Scientist: The target is thioredoxin from Ditylenchus dipsaci: MVVLEPKDTDEFEKILKNASKSKQMVVVDFFATWCGPCRMMGPKFHKMAEQYAEMIFVKLDVEEHEELVGEYDVKVMPTFVFIKNNDQVEMIEGNNEADLRAALEKHHK

The starting nanobody, numbered sequentially along its chain, is: QVQLQESGGGLVQPGGSLRLSCAASGTVTLRKRAGWYRQAPGKERELVASISSGGYIIYAESVEGRFTISRDNVKNTLYLQMNSLKPEDTAMYYCRDNRSRSWGQGTQVTVSS

Predicted complex (target, then binder):
């Protein structure tokens, strides 16, 4: 599964709409290119997307997506948000790989 | 105790209408993405309608054209106007802001002849 990079809010909202129809979890990586912990987590996030192919993985550059940063109240980078049926069900702040993997396993299936 | 409070449910005949309201109590505000969800006995909770902070609206296919979500930011209230109600719409209805971590008690909608 490829990690999606919507270019704007309209594309992101389309991803959420389609995921809701197919009853798929959306996992969002809010990152910044200047963020060291984000660069460490990026490759791991891509591998997780391959491992959890039933979920939709999205990454959003916080400098390109200020509306969505405000929408989800992102304060720490990286922040990972899990969305099911347009409802935020998890938020993992920082480079907490263990917490991210636990959330993936909790919602797997 | 501060939480979202759903109201406006009731018993109606098929084809009828109801308007649900969701108000935040105390200092809690409906903020960013907010929406209506429903759960019938023995079924999973499902999305009915949602509205983003920027006004992006999504409806479940089963209610599109019949239900209308709206938000009054002055009154801090979310609404769901439900028209042309069907027995399949019978469920407990819940509202939620995407920053909320709990579900309210809900409001029951029952559509039967």

Colleague: All the structures and binding effects here are predicted, not measured.

Scientist: What does the first round, K32H in CDR1, do?

Colleague: Predicted affinity rises, and the change is kept. Histidine, like lysine, only grazes target G70 and E71. The benefit may be indirect: new hydrogen bonds link binder R33 to target N86, and binder R96 and N98 to the target's Q88 backbone.

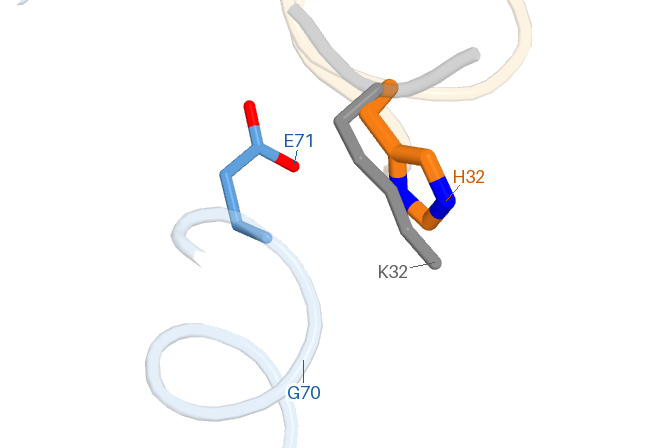
K32H is shown beside target G70 and E71, with the old side chain gray, the new one orange and target residues blue. Each close-up shows one of several predicted models, with close polar atoms joined by dashes; the text counts only contacts that most of the models share.

Scientist: And adding R101L, in CDR3?

Colleague: Predicted binding is weaker, so arginine stays. It brushes target Q88 and M91, whereas leucine finds no lasting contact. Binder R99 gains a salt bridge to target D73, but binder R33 and R96 lose their new hydrogen bonds, which may outweigh it.

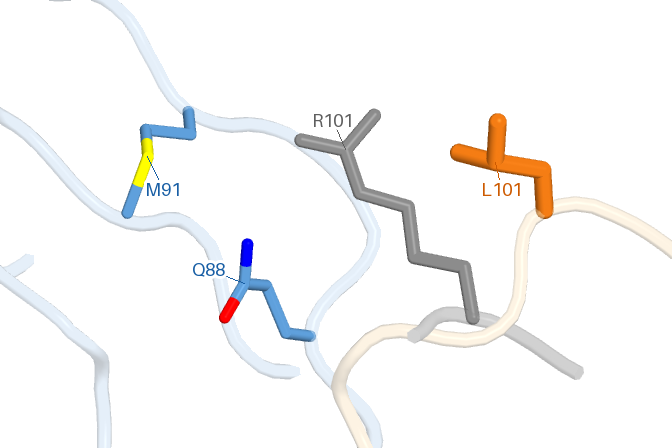
R101L is shown with target Q88 and M91.

Scientist: What about G54S in CDR2?

Colleague: It is predicted to be harmless, but brings no gain and is dropped. A glancing contact with target E67 gives way to an equally faint one with E71.

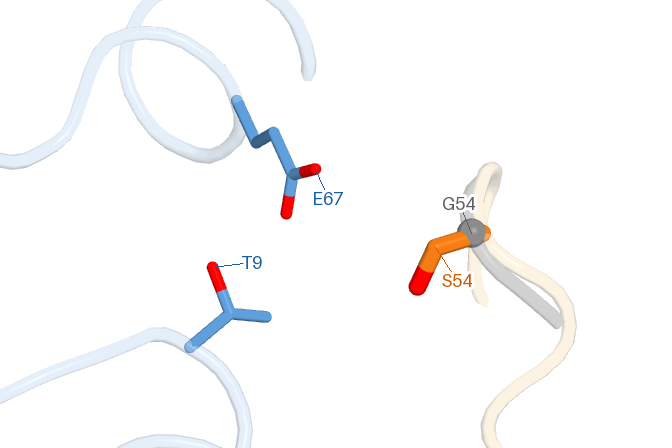
G54S is shown with target T9 and E67.

Scientist: How does R33L in CDR1 fare?

Colleague: It is predicted to destabilize the complex severely, and is rejected. Arginine forms salt bridges with target E13 and E71 and hydrogen bonds with Y72 and N86, while its backbone bonds to E71. Leucine's side chain offers neither charge nor hydrogen bonds, the likely problem, though the variant cannot be placed reliably.

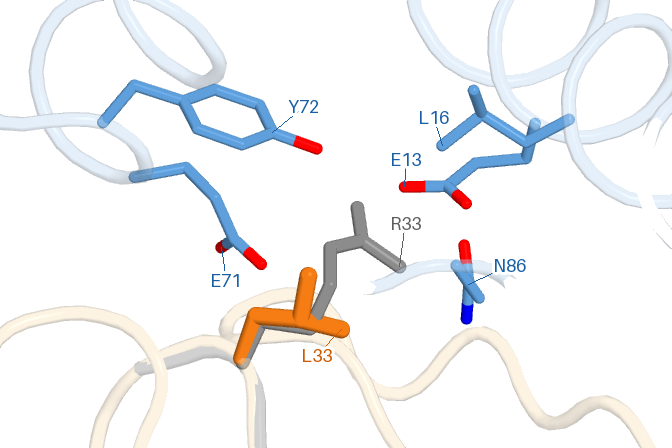
R33L is laid onto the earlier design's pose, with target E13, L16, E71, Y72 and N86.

Scientist: What happens with H32P+N98Q, spanning CDR1 and CDR3?

Colleague: Predicted affinity falls sharply, and neither is kept. Proline makes no stable contact, and glutamine gives up the bond to the target's Q88 backbone to lie against E71 and Y72. Also lost are binder R33's backbone bond to target E71 and binder R96's bond to target Q88. This round alone cannot divide the blame.

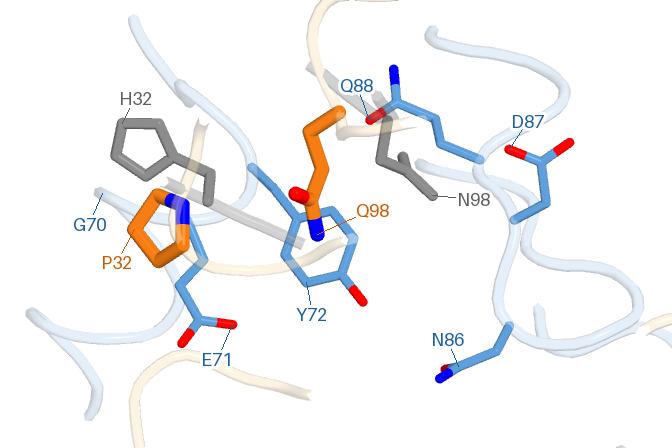
H32P+N98Q is shown with target G70, E71, Y72 and Q88.

Scientist: And H32P by itself?

Colleague: It is predicted to be harmful, though less so than the pair, and histidine remains. Proline skims target E71, but binder R33 again loses its backbone bond there, and binder R96 and N98 lose theirs to target Q88. Proline's rigid ring may distort the backbone beside R33.

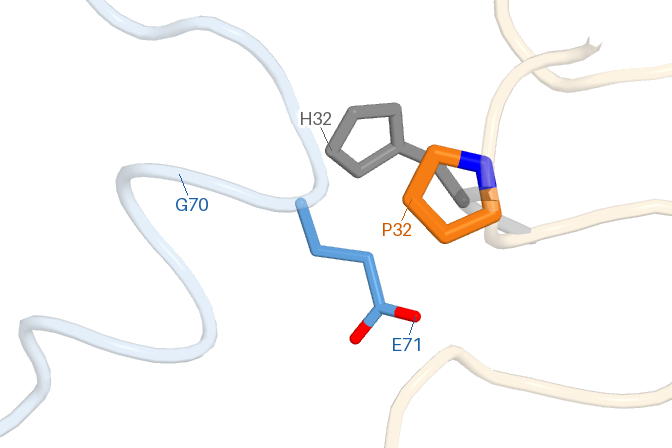
H32P is shown with target G70 and E71.

Scientist: What does Y56S do in CDR2?

Colleague: It weakens predicted binding, so tyrosine is retained. Both residues rest against target E13, and the contacts do not explain the difference. The aromatic ring may simply cover more of that helix.

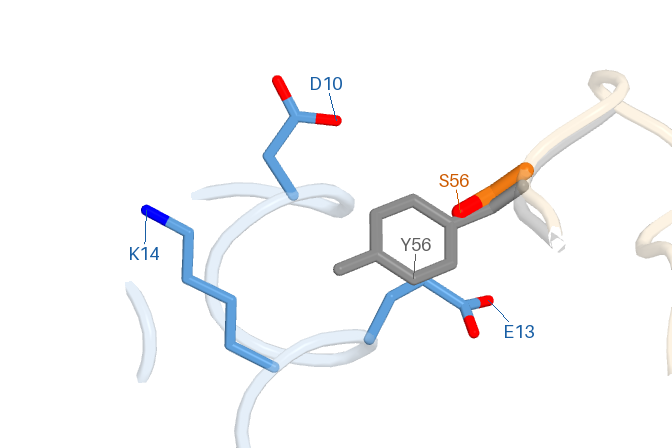
Y56S is shown with target D10, E13 and K14.

Scientist: How about R99V in CDR3?

Colleague: Predicted affinity holds level, and the change is not adopted. Arginine bonds to the target's G70 backbone and lies against D73; valine sits against Y72 and D73. Binder H32 picks up a bond to target G70 while binder S50 loses one to target N86, so gains and losses may cancel.

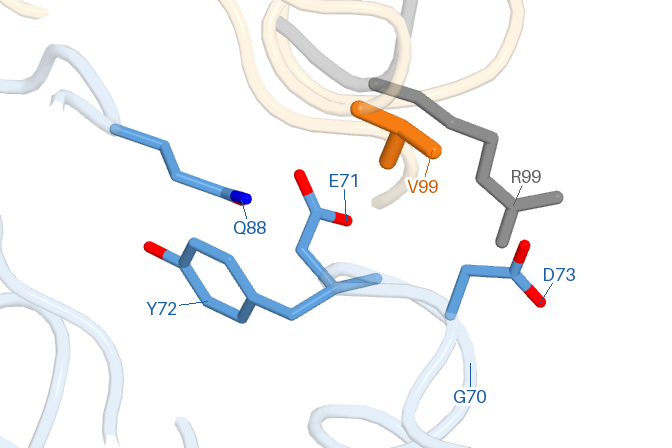
R99V is shown with target G70, Y72 and D73.

Scientist: What comes of S53Y+R101S, in CDR2 and CDR3?

Colleague: The pair is predicted to destabilize the complex and is discarded. Tyrosine keeps the backbone bond to target E71 but loses serine's side-chain bond, and position 101 loses its light contact with target Q88 and M91. Binder R33 also loses its salt bridge to target E71, perhaps through crowding by the ring, but either change could be responsible.

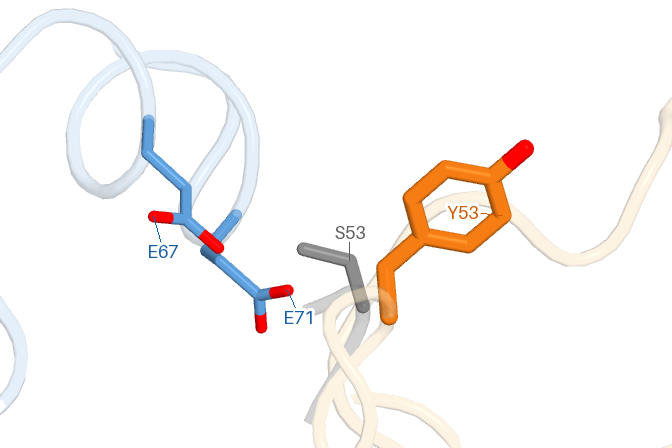
S53Y is shown with target E67 and E71.

Scientist: And N98S+S100T, both in CDR3?

Colleague: Predicted binding is stronger, and both join K32H in the best design so far. Serine retains asparagine's bond to the target's Q88 backbone, bonds to Q88 through its own backbone, and adds a bond to target D87. Binder R99 gains a salt bridge with target D73. Position 100 makes no lasting contact either way, so serine seems the likelier contributor, though this round does not isolate it.

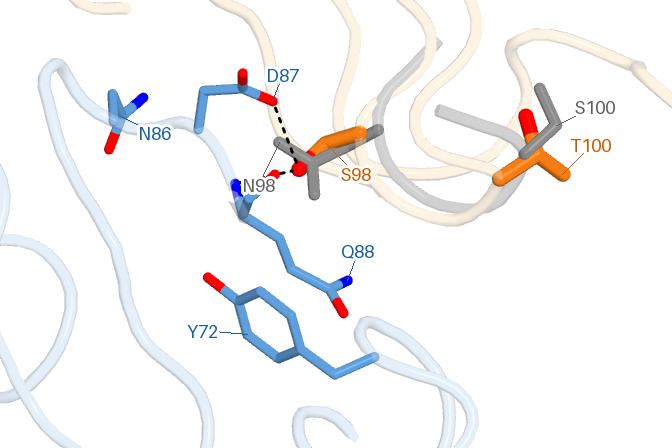
N98S+S100T is shown with target Y72, N86, D87 and Q88.

Scientist: What is the effect of I58Y in CDR2?

Colleague: It is predicted to be neutral, and isoleucine stays. Both touch target K17, but tyrosine reaches target S20 instead of N86. That new contact may offset the hydrogen bonds to N86 that binder R33 and S50 lose.

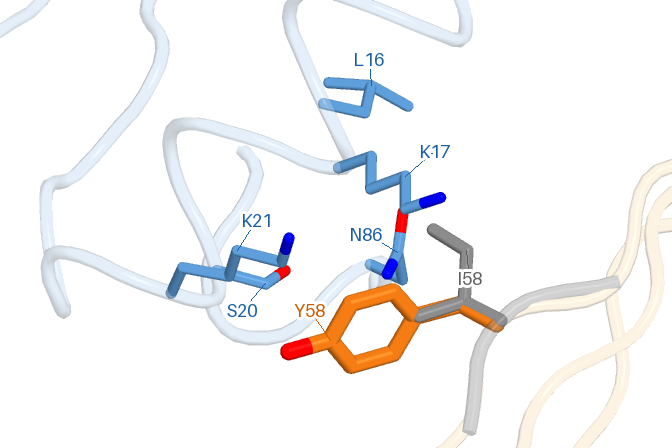
I58Y is shown with target K17, S20 and N86.

Scientist: How does R33Y+R101L turn out?

Colleague: Predicted affinity falls steeply, and both are rejected. No trustworthy bound arrangement emerges. Tyrosine cannot replace arginine's salt bridges to target E13 and E71, nor can leucine supply R101's side-chain bond to target Q88. Earlier rounds suggest that both losses could matter.

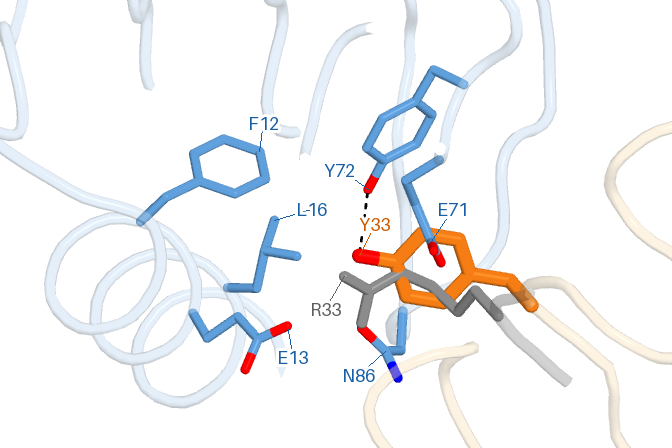
R33Y is shown with target E13, E71, Y72 and N86.

Scientist: What about S53G in CDR2?

Colleague: It is predicted to stabilize the complex and enters the best design so far. The backbone bond to target E71 persists while the hydroxyl's bond disappears, so the contacts do not explain the gain. Glycine may let the loop settle with less strain.

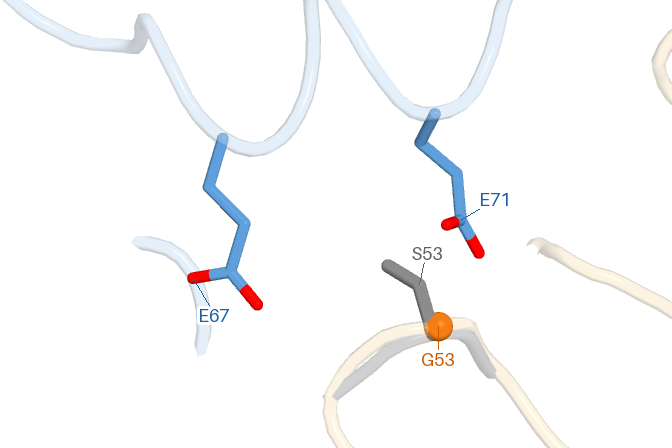
S53G is shown with target E67 and E71.

Scientist: And G53D+S98H?

Colleague: Predicted binding is much weaker, so neither survives. Aspartate puts a negative charge beside target E71, and the backbone bonds to it from binder positions 53 and 33 vanish. Histidine still bonds to target D87 but loses serine's bonds to Q88. Repulsion and bulk may both contribute, despite a new salt bridge from binder E61 to target K21.

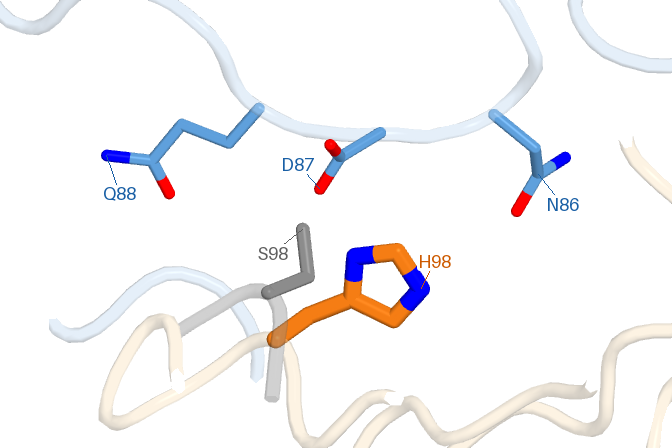
S98H is shown with target N86, D87 and Q88.

Scientist: What does R96I do in CDR3?

Colleague: It is predicted to be very harmful and is dropped. Arginine forms a salt bridge with target D87 and a hydrogen bond to the Q88 backbone, while isoleucine scarcely reaches D87. Binder R33 and R101 lose hydrogen bonds too, suggesting that this long, positive side chain steadies a wider network.

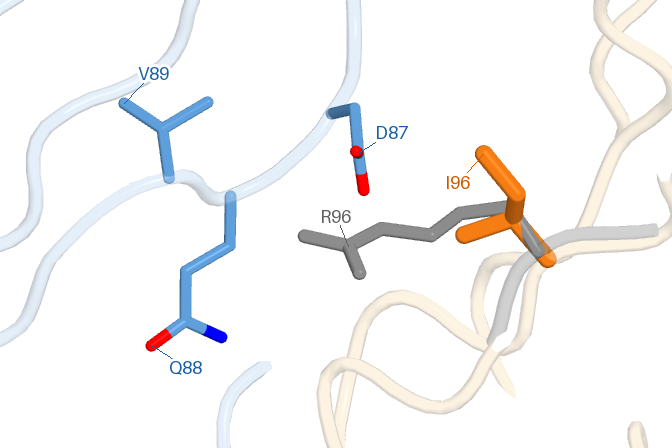
R96I is shown with target D87, Q88 and V89.

Scientist: How about R99G in the same loop?

Colleague: Predicted affinity falls a long way, so arginine remains. Glycine loses the bond to the target's G70 backbone and all contact with D73, including the salt bridge. Valine was tolerated earlier, before the best design had that bridge, so the cause may be lost packing or a looser loop as much as lost charge.

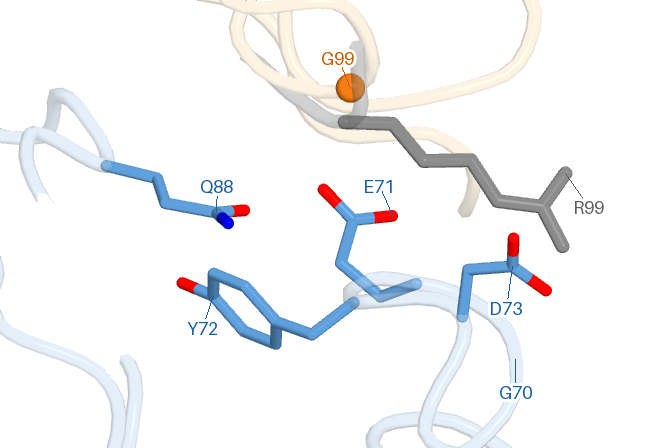
R99G is shown with target G70, Y72 and D73.

Scientist: What happens with G53S+I57T in CDR2?

Colleague: Together they are predicted to destabilize the complex, and are set aside. Serine regains its side-chain bond to target E71, position 57 has no stable contact either way, and binder R101 slips off target V89. The result fits the earlier preference for glycine, though threonine may contribute.

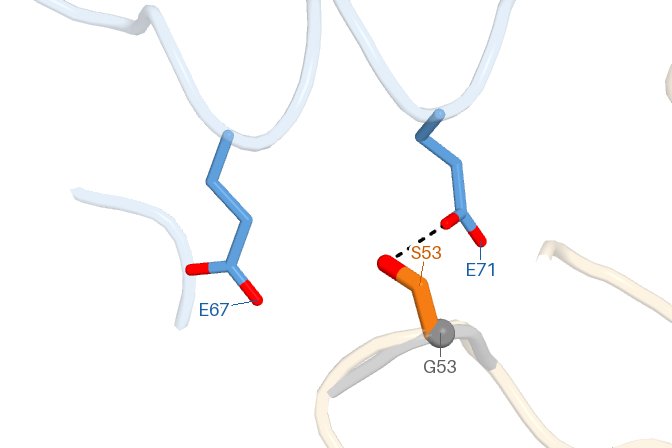
G53S is shown with target E67 and E71.

Scientist: And S98N in CDR3?

Colleague: Predicted binding is weaker, and serine stays. Asparagine bonds to target D87 but only leans against Q88, and binder R101 loses its own bond to Q88. Since binder T100 is unchanged, this isolates an advantage for serine, probably because its small size lets the backbones meet.

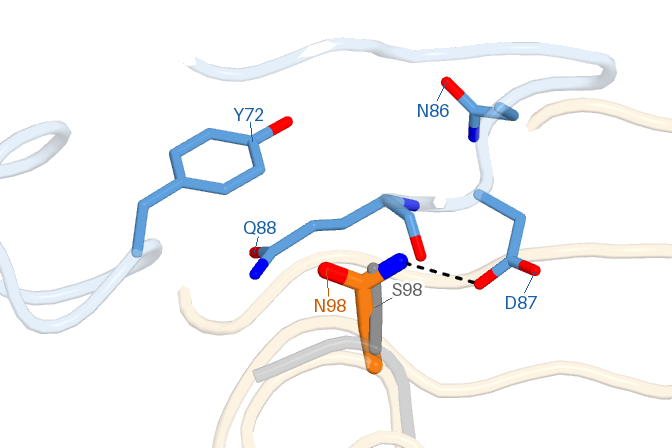
S98N is shown with target Y72, N86, D87 and Q88.

Scientist: Which design is best overall?

Colleague: K32H+S53G+N98S+S100T has much stronger predicted binding than the start, and a confidently modelled interface. Its sequence is: QVQLQESGGGLVQPGGSLRLSCAASGTVTLRHRAGWYRQAPGKERELVASISGGGYIIYAESVEGRFTISRDNVKNTLYLQMNSLKPEDTAMYYCRDSRTRSWGQGTQVTVSS

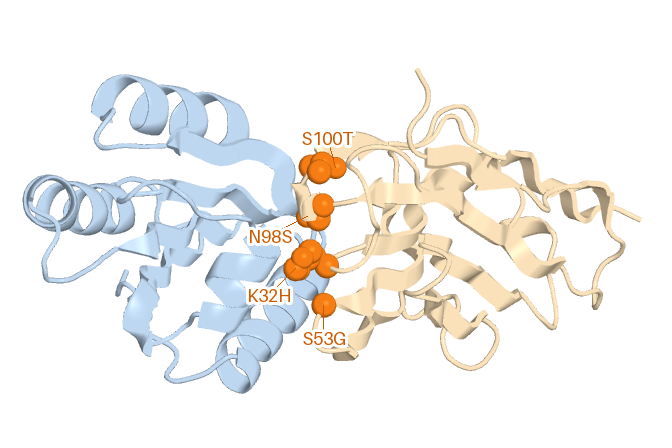
The final complex shows the target in pale blue and the binder in pale orange, with side chains that differ from the start as orange spheres.

Scientist: So what does this target want from a binder?

Colleague: The predictions favor arginines facing its acidic residues: binder R33 at target E13 and E71, binder R96 at target D87, and binder R99 at target D73, where valine was also tolerated in an earlier design. Along the target strand at D87 to V89, they favor a small polar serine at binder position 98 and arginine at 101. Near target E71, they prefer histidine at binder position 32 and glycine at 53, while the helix bearing target D10 and E13 suits the aromatic binder Y56.

They disfavor replacing binder R33, R96 or R101 with hydrophobic residues, shrinking 56 to serine or 99 to glycine, putting proline at 32, and enlarging 98. Bulk or negative charge at 53 also looks unfavorable, though that evidence comes only from paired changes.